A nanobody against ribosomal protein bL21

An exposed leucine stands out on one strand of bL21, a protein of the large ribosomal subunit, here from Bacteroidota. It lies in the site that the starting nanobody covers.

The target: MFAIVDIAGQQFKVKQNDSLFVHRLQGNPGDSVQPKVLMTSNGGSLNMNGSVQAEIMEHLQGDKVITFHKKRRKGYTKKIGHREALTKIRITSLA

The starting nanobody, numbered sequentially rather than by an antibody scheme: QVQLQESGGGLVQAGGSLRLSCAASGNTFSILLMGWYRQAPGKEREFVAGIEYTKTVSADSVKGRFTISRDNAKNTVYLQMNSLKPEDTAVYYCAAIIEDSNELYWGQGTQVTVSS

The two are predicted to dock like this:
Amino acid sequence: MFAIVDIAGQQFKVKQNDSLFVHRLQGNPGDSVQPKVLMTSNGGSLNMNGSVQAEIMEHLQGDKVITFHKKRRKGYTKKIGHREALTKIRITSLA
Amino acid sequence: QVQLQESGGGLVQAGGSLRLSCAASGNTFSILLMGWYRQAPGKEREFVAGIEYTKTVSADSVKGRFTISRDNAKNTVYLQMNSLKPEDTAVYYCAAIIEDSNELYWGQGTQVTVSS
């Protein structure tokens, strides 16, 4: 069983217990969210009236790589690039 | 690894018909479901219709007017659009869902314009 959901302007295919990165959501880790469900498929039975629950796991930003450091010994390397505001979510139920 | 190519868009008068096609190539045996979405200027992308094997689903706004079908031998889906209305004007995107991905695969889109 899977669903197609719209999260923050992007569409995703999700199954129960999937974890995925989406554009930044409002809320705190531990909060529940209900993505808009576009359709569900259950063993080839398609419909548009399903529901999905997800939990916010953490918020992330794409960090700049601040000059390459030796992270394997005592330092760290962070990627220098575009800052992307992301949220990691986990699909907790799908019906 | 999956490429989608839409075709069949164009300008049509209200009440007319168009048939869109979406040909899939590449690693097509992993495709679970294909479908059509549309996006009008300044609006969010909207689901139109989807097909998994022989089972179909359509948005309420197009039920009775649009029919989705599939030619599995050609890995091609079709959207037959009848009784077109100006509000059907949009870029129509083909999408594919594959087994081991959370992301949808998209075509580049084909413009449909319905004039009154």
């Amino acid at each position: 069983m899977f669903a197609i959901v719209d999260i923050a302007g992007q569409q995703f295919k999700v199954k129960q217990n999937d974890s995925l990165f989406v554009h930044r959501l409002q809320g705190n880790p531990g909060d529940s969210v209900q993505p808009k469900v576009l359709m569900t498929s259950n063993g080839g039975s398609l419909n548009m009236n399903g529901s999905v629950q997800a939990e916010i796991m953490e918020h992330l930003q794409g960090d700049k790589v601040i000059t390459f450091h030796k992270k394997r010994r005592k330092g760290y390397t962070k990627k220098i690039g575009h800052r992307e505001a992301l949220t990691k979510i986990r699909i907790t139920s799908l019906a | 690894q999956v490429q989608l190519q839409e075709s069949g868009g164009g300008l049509v008068q209200a009440g007319g018909s168009l048939r869109l096609s979406c040909a899939a190539s590449g690693n097509t045996f992993s495709i679970l479901l294909m479908g059509w979405y549309r996006q009008a200027p300044g609006k969010e992308r909207e689901f139109v219709a989807g097909i998994e094997y022989t089972k179909t689903v359509s948005a309420d706004s197009v039920k009775g007017r649009f029919t989705i079908s599939r030619d599995n031998a050609k890995n091609t889906v079709y959207l037959q659009m009848n009784s077109l209305k100006p509000e059907d004007t949009a870029v129509y995107y083909c999408a594919a869902i594959i087994e081991d991905s959370n992301e949808l695969y998209w075509g580049q889109g084909t413009q449909v314009t319905v004039s009154s």

All structures and binding outcomes here come from computation, and none from measurement. At the start, the nanobody's CDR2 loop surrounds that leucine, the target's Leu46, while CDR3 lies along target residues Gln11 to Lys13. Every substitution is in the nanobody, and each variant is made from and compared with the incumbent, the best design so far.

What does Ser101Glu do in CDR3? Predicted binding is stronger, and the substitution is kept. Serine made a backbone hydrogen bond to the target's Lys13, which glutamate only grazes, while the binder's Glu103 gains contact with the target's Phe12. These changes offer no clear explanation.

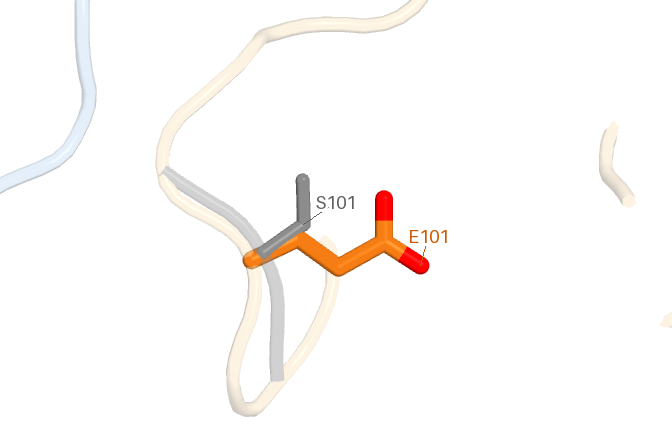
Ser101Glu, with the old side chain gray and the new one orange; target residues, blue in these close-ups, are too distant to be drawn here. These views use one predicted model apiece and draw its polar contacts as dashes; only those that persist from model to model count as bonds in the text.

How does Val57Pro fare in CDR2? The modelled interaction gets weaker. Valine rested against the target's Leu46, Asn47 and Met48, but proline keeps only Leu46, and the binder's Leu33 leaves the target's Phe2 and Met39. A new salt bridge elsewhere apparently cannot repay the lost nonpolar contact.

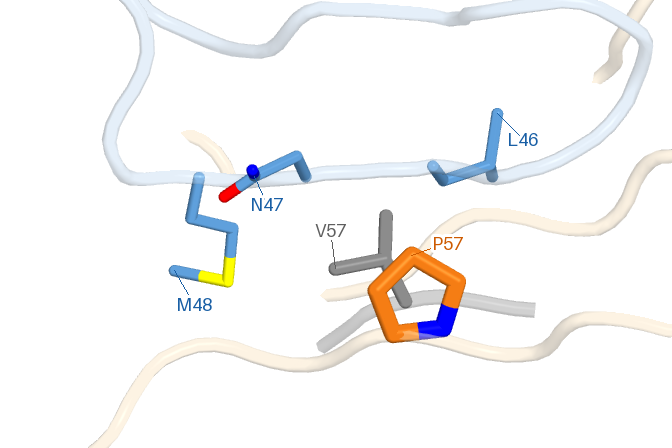
Val57Pro beside the target's Leu46, Asn47 and Met48.

And Val57Tyr? The modelled interface deteriorates sharply. No reliable placement emerges for this variant, so its contacts cannot be read; the ring may be too large for valine's space.

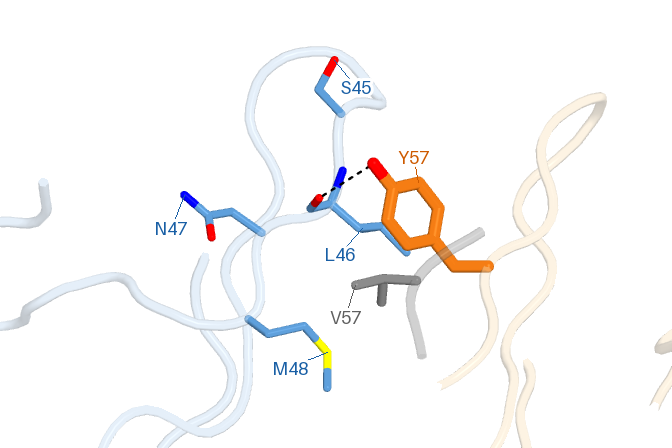
Val57Tyr with target residues Ser45 to Met48.

What follows from Lys55Ser, also in CDR2? The modelled interface improves, making this the incumbent. Lysine lay against the target's Gly44 and Leu46; serine touches Ser45 and Leu46 and hydrogen-bonds to the Leu46 backbone. A short polar side chain plausibly lets the loop settle closer, and the binder's Val57 now reaches the target's Met39.

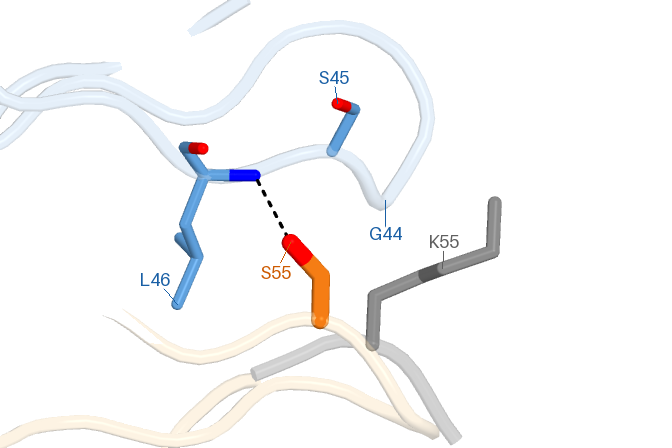
Lys55Ser next to the target's Gly44, Ser45 and Leu46.

What happens with Val57Leu + Glu103Met, in CDR2 and CDR3? Predicted binding is weaker. Leucine keeps valine's target partners, and methionine touches the target's Phe12 as glutamate did. The contacts reveal little, and neither substitution can be blamed alone.

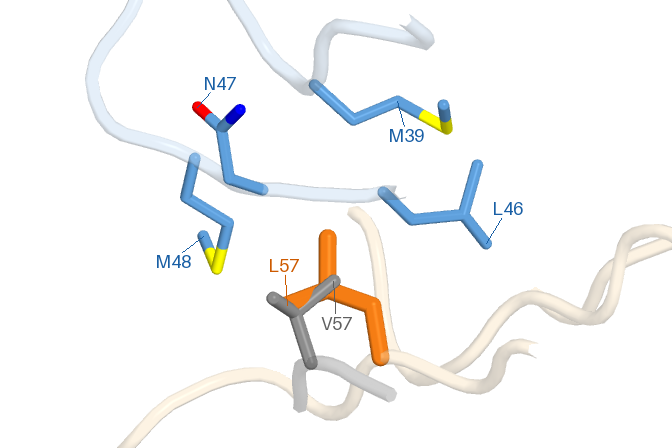
Val57Leu among the target's Met39, Leu46, Asn47 and Met48.

Does Leu32Ile + Asp100His, in CDR1 and CDR3, make a difference? Predicted binding is about the same, and the incumbent stays. Isoleucine preserves the contact with the target's Phe2, while residue 100 only skirts the target with either side chain.

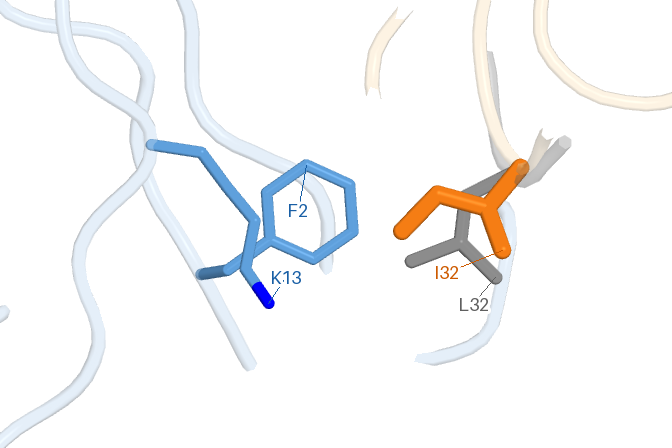
Leu32Ile with the target's Phe2 and Lys13.

Where does Glu52Met lead in CDR2? The modelled interaction gets much weaker. Glutamate hydrogen-bonded to the target's Ser41 while lying against Gly44 and Leu46. Methionine keeps the latter contacts but loses the bond, and it reaches the target's Phe2, which the binder's Leu32 no longer touches. Both losses may matter.

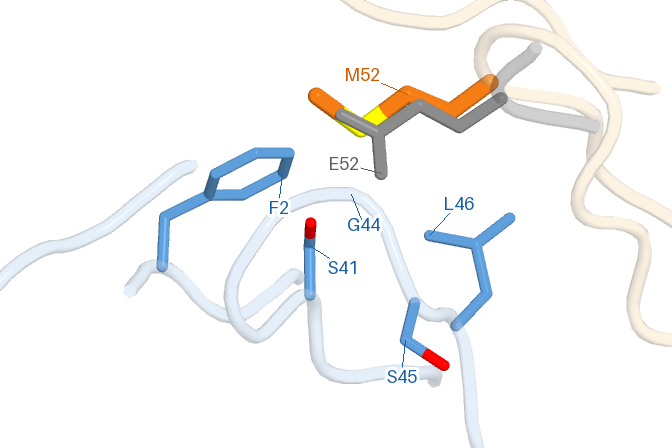
Glu52Met near the target's Phe2, Ser41, Gly44 and Leu46.

What about Glu52Leu? Predicted binding is weaker. Leucine also meets the target's Gly44 and Leu46 but cannot hydrogen-bond to Ser41, suggesting that nonpolar contact alone does not replace glutamate's polar tip.

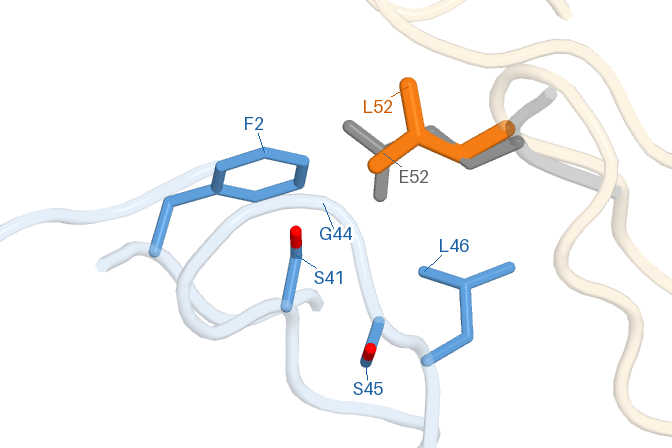
Glu52Leu near the target's Ser41, Gly44 and Leu46.

How does Ile97Val + Asn102Thr play out in CDR3? The modelled interaction gets stronger, and both are carried forward. Valine retains isoleucine's contacts with the target's Ile4 and Lys13. Threonine keeps the backbone-to-backbone bond with Lys13, but trades asparagine's other hydrogen bonds, to Lys13 and Asp18, for contact with Phe12 and Leu20, which may suit its methyl group. The binder's Arg45 also gains a hydrogen bond to the target's Gln11. The credit cannot be divided between the substitutions.

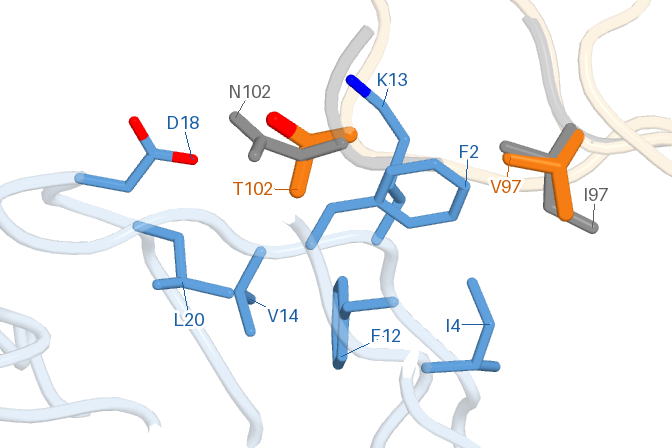
Ile97Val + Asn102Thr with the target's Ile4, Phe12, Lys13, Asp18 and Leu20.

What comes of Val97Leu? Predicted binding is far weaker. Leucine adds the target's Phe2 to Ile4 and Lys13, but the binder's Leu32 loses Phe2 and its Leu104 loses Phe12. The longer side chain probably crowds its neighbours.

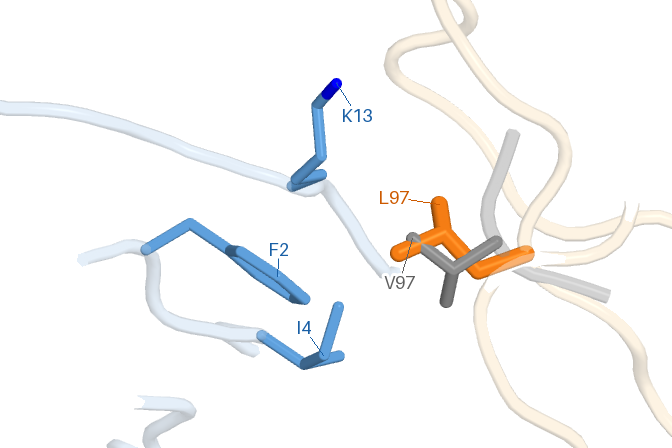
Val97Leu with the target's Phe2, Ile4 and Lys13.

How does Leu33Trp affect things in CDR1? The modelled interface deteriorates. Leucine touched the target's Phe2 and Met39; tryptophan keeps Met39 and exchanges Phe2 for Ile4 and Leu46. Its bulk seems to shift the fit, since the binder's Arg45, Phe47 and Val57 all give up contacts.

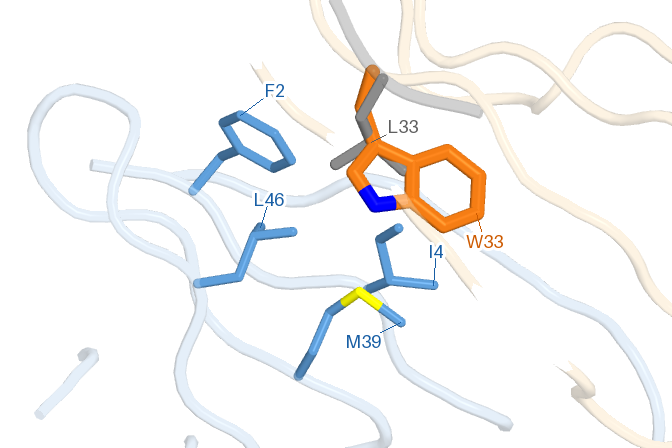
Leu33Trp among the target's Phe2, Ile4, Met39 and Leu46.

What is the effect of Ile98Leu in CDR3? The modelled interaction is essentially unchanged, so the substitution is not adopted. Isoleucine only brushed the target's Lys13, and the backbone hydrogen bond that leucine makes to it brings no evident advantage.

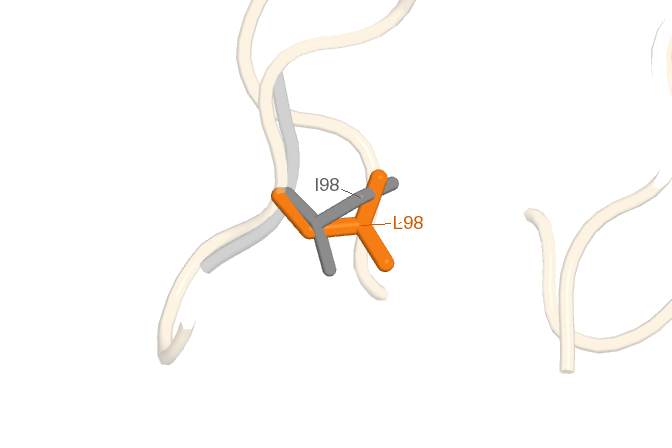
Ile98Leu, with no target residue near enough to be drawn.

What does Glu52Thr + Val57Thr do to CDR2? The modelled interaction gets weaker. Thr52 hydrogen-bonds to the backbone of the target's Gly44 in place of Ser41. Thr57, shaped like valine but more polar, keeps the target's Leu46 and Met48 and loses Met39 and Asn47. Either change could be responsible.

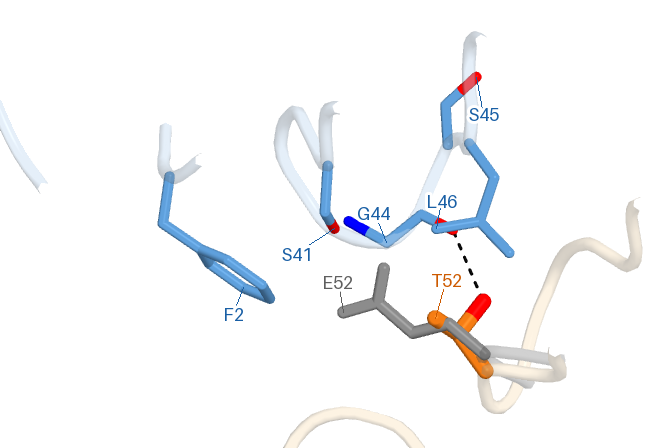
Glu52Thr with the target's Ser41, Gly44 and Leu46.

How does Glu52Tyr compare? Predicted binding is much weaker. Tyrosine touches the target's Ser41 without hydrogen-bonding to it and, like methionine, extends to Phe2. A missing bond together with crowding would account for both large drops.

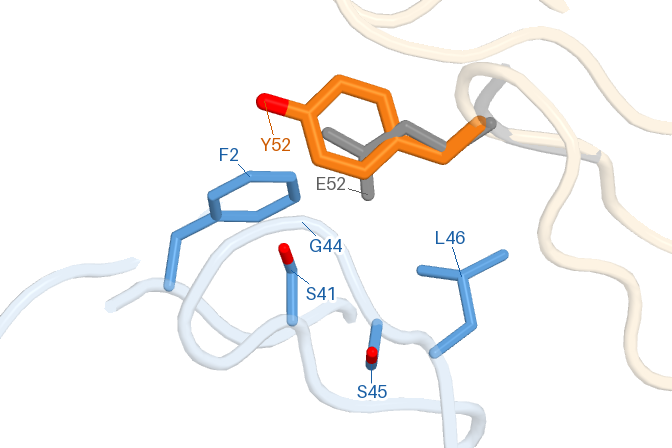
Glu52Tyr beside the target's Phe2, Ser41, Gly44 and Leu46.

And Glu52Asp? The modelled interface deteriorates. Aspartate keeps the charge and the contacts with the target's Gly44 and Leu46, but the Ser41 bond disappears. Being one carbon shorter, it probably cannot reach, so charge alone seems insufficient.

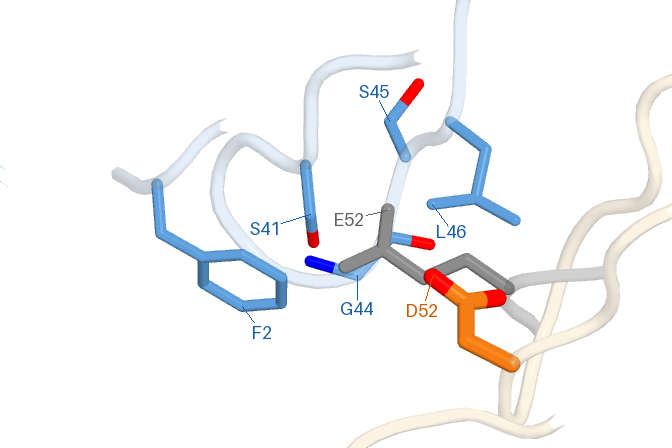
Glu52Asp with the target's Ser41, Gly44 and Leu46.

What results from Val97Met? The modelled interaction gets far weaker. As with leucine, the side chain keeps the target's Ile4 and Lys13 and stretches to Phe2. No contact is lost, so crowding remains only a plausible inference.

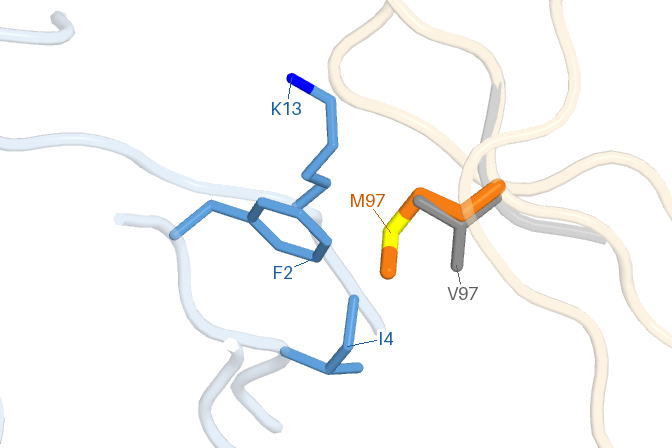
Val97Met near the target's Phe2, Ile4 and Lys13.

How does Val57Arg turn out? Predicted binding is much weaker. Arginine retains the target's Leu46 and Met48 but loses Met39 and Asn47. A long, charged side chain appears ill suited to this largely nonpolar patch.

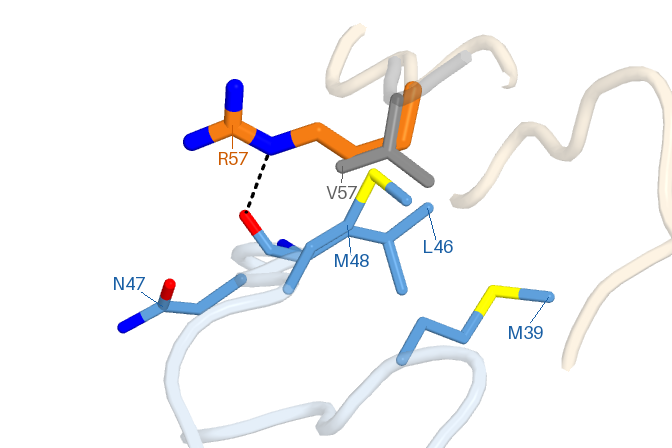
Val57Arg with the target's Met39, Leu46, Asn47 and Met48.

What does Val97Asp bring? The modelled interface deteriorates greatly. Aspartate forms a salt bridge with the target's Lys13 but abandons Ile4, and the binder's Leu32, Tyr37 and Glu101 lose contacts too. Stripping water from a charge beside nonpolar residues probably costs more than the bridge returns.

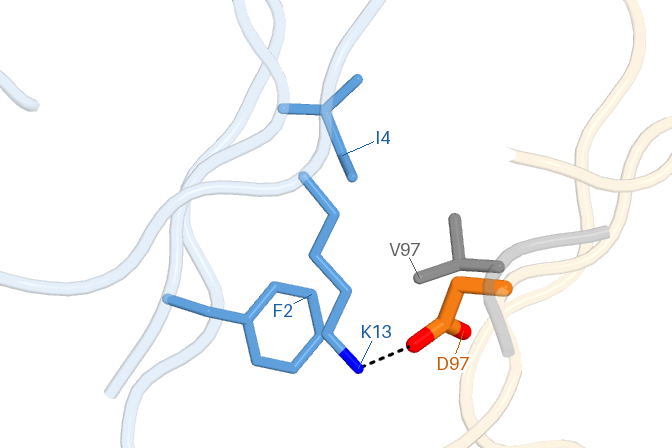
Val97Asp beside the target's Phe2, Ile4 and Lys13.

The best design overall carries Lys55Ser + Ile97Val + Ser101Glu + Asn102Thr. Its predicted binding is far stronger than that of the starting nanobody, and its interface is modelled with confidence.

Its sequence: QVQLQESGGGLVQAGGSLRLSCAASGNTFSILLMGWYRQAPGKEREFVAGIEYTSTVSADSVKGRFTISRDNAKNTVYLQMNSLKPEDTAVYYCAAVIEDETELYWGQGTQVTVSS

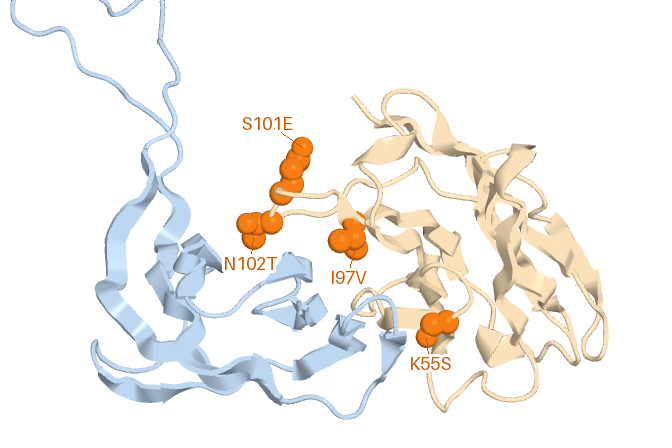
The final complex, with the target pale blue, the binder pale orange and the side chains that differ from the start as orange spheres.

Around the target's Leu46, the predictions favor a close-fitting CDR2. They prefer glutamate at binder position 52, long enough to hydrogen-bond to the target's Ser41; serine at 55, bonded to the Leu46 backbone; and compact, nonpolar valine at 57, against Met39 and Leu46 to Met48. The target's Phe2 is covered by medium aliphatic side chains at binder positions 32 and 33, and the framework's Phe47 lies over the target's Leu38, Met39 and Met48.

In CDR3, the predictions favor valine at 97, against the target's Ile4 and Lys13, together with threonine at 102, which meets Phe12 and Leu20 while pairing with the Lys13 backbone. Glutamate is preferred at 101 for unclear reasons, and positions 98 and 100 look more forgiving. The models discourage replacing Glu52, putting tryptophan at 33, placing proline, bulk or charge at 57, and adding length or charge at 97. On this surface, an extra contact or salt bridge is not expected to make up for a side chain that fits poorly.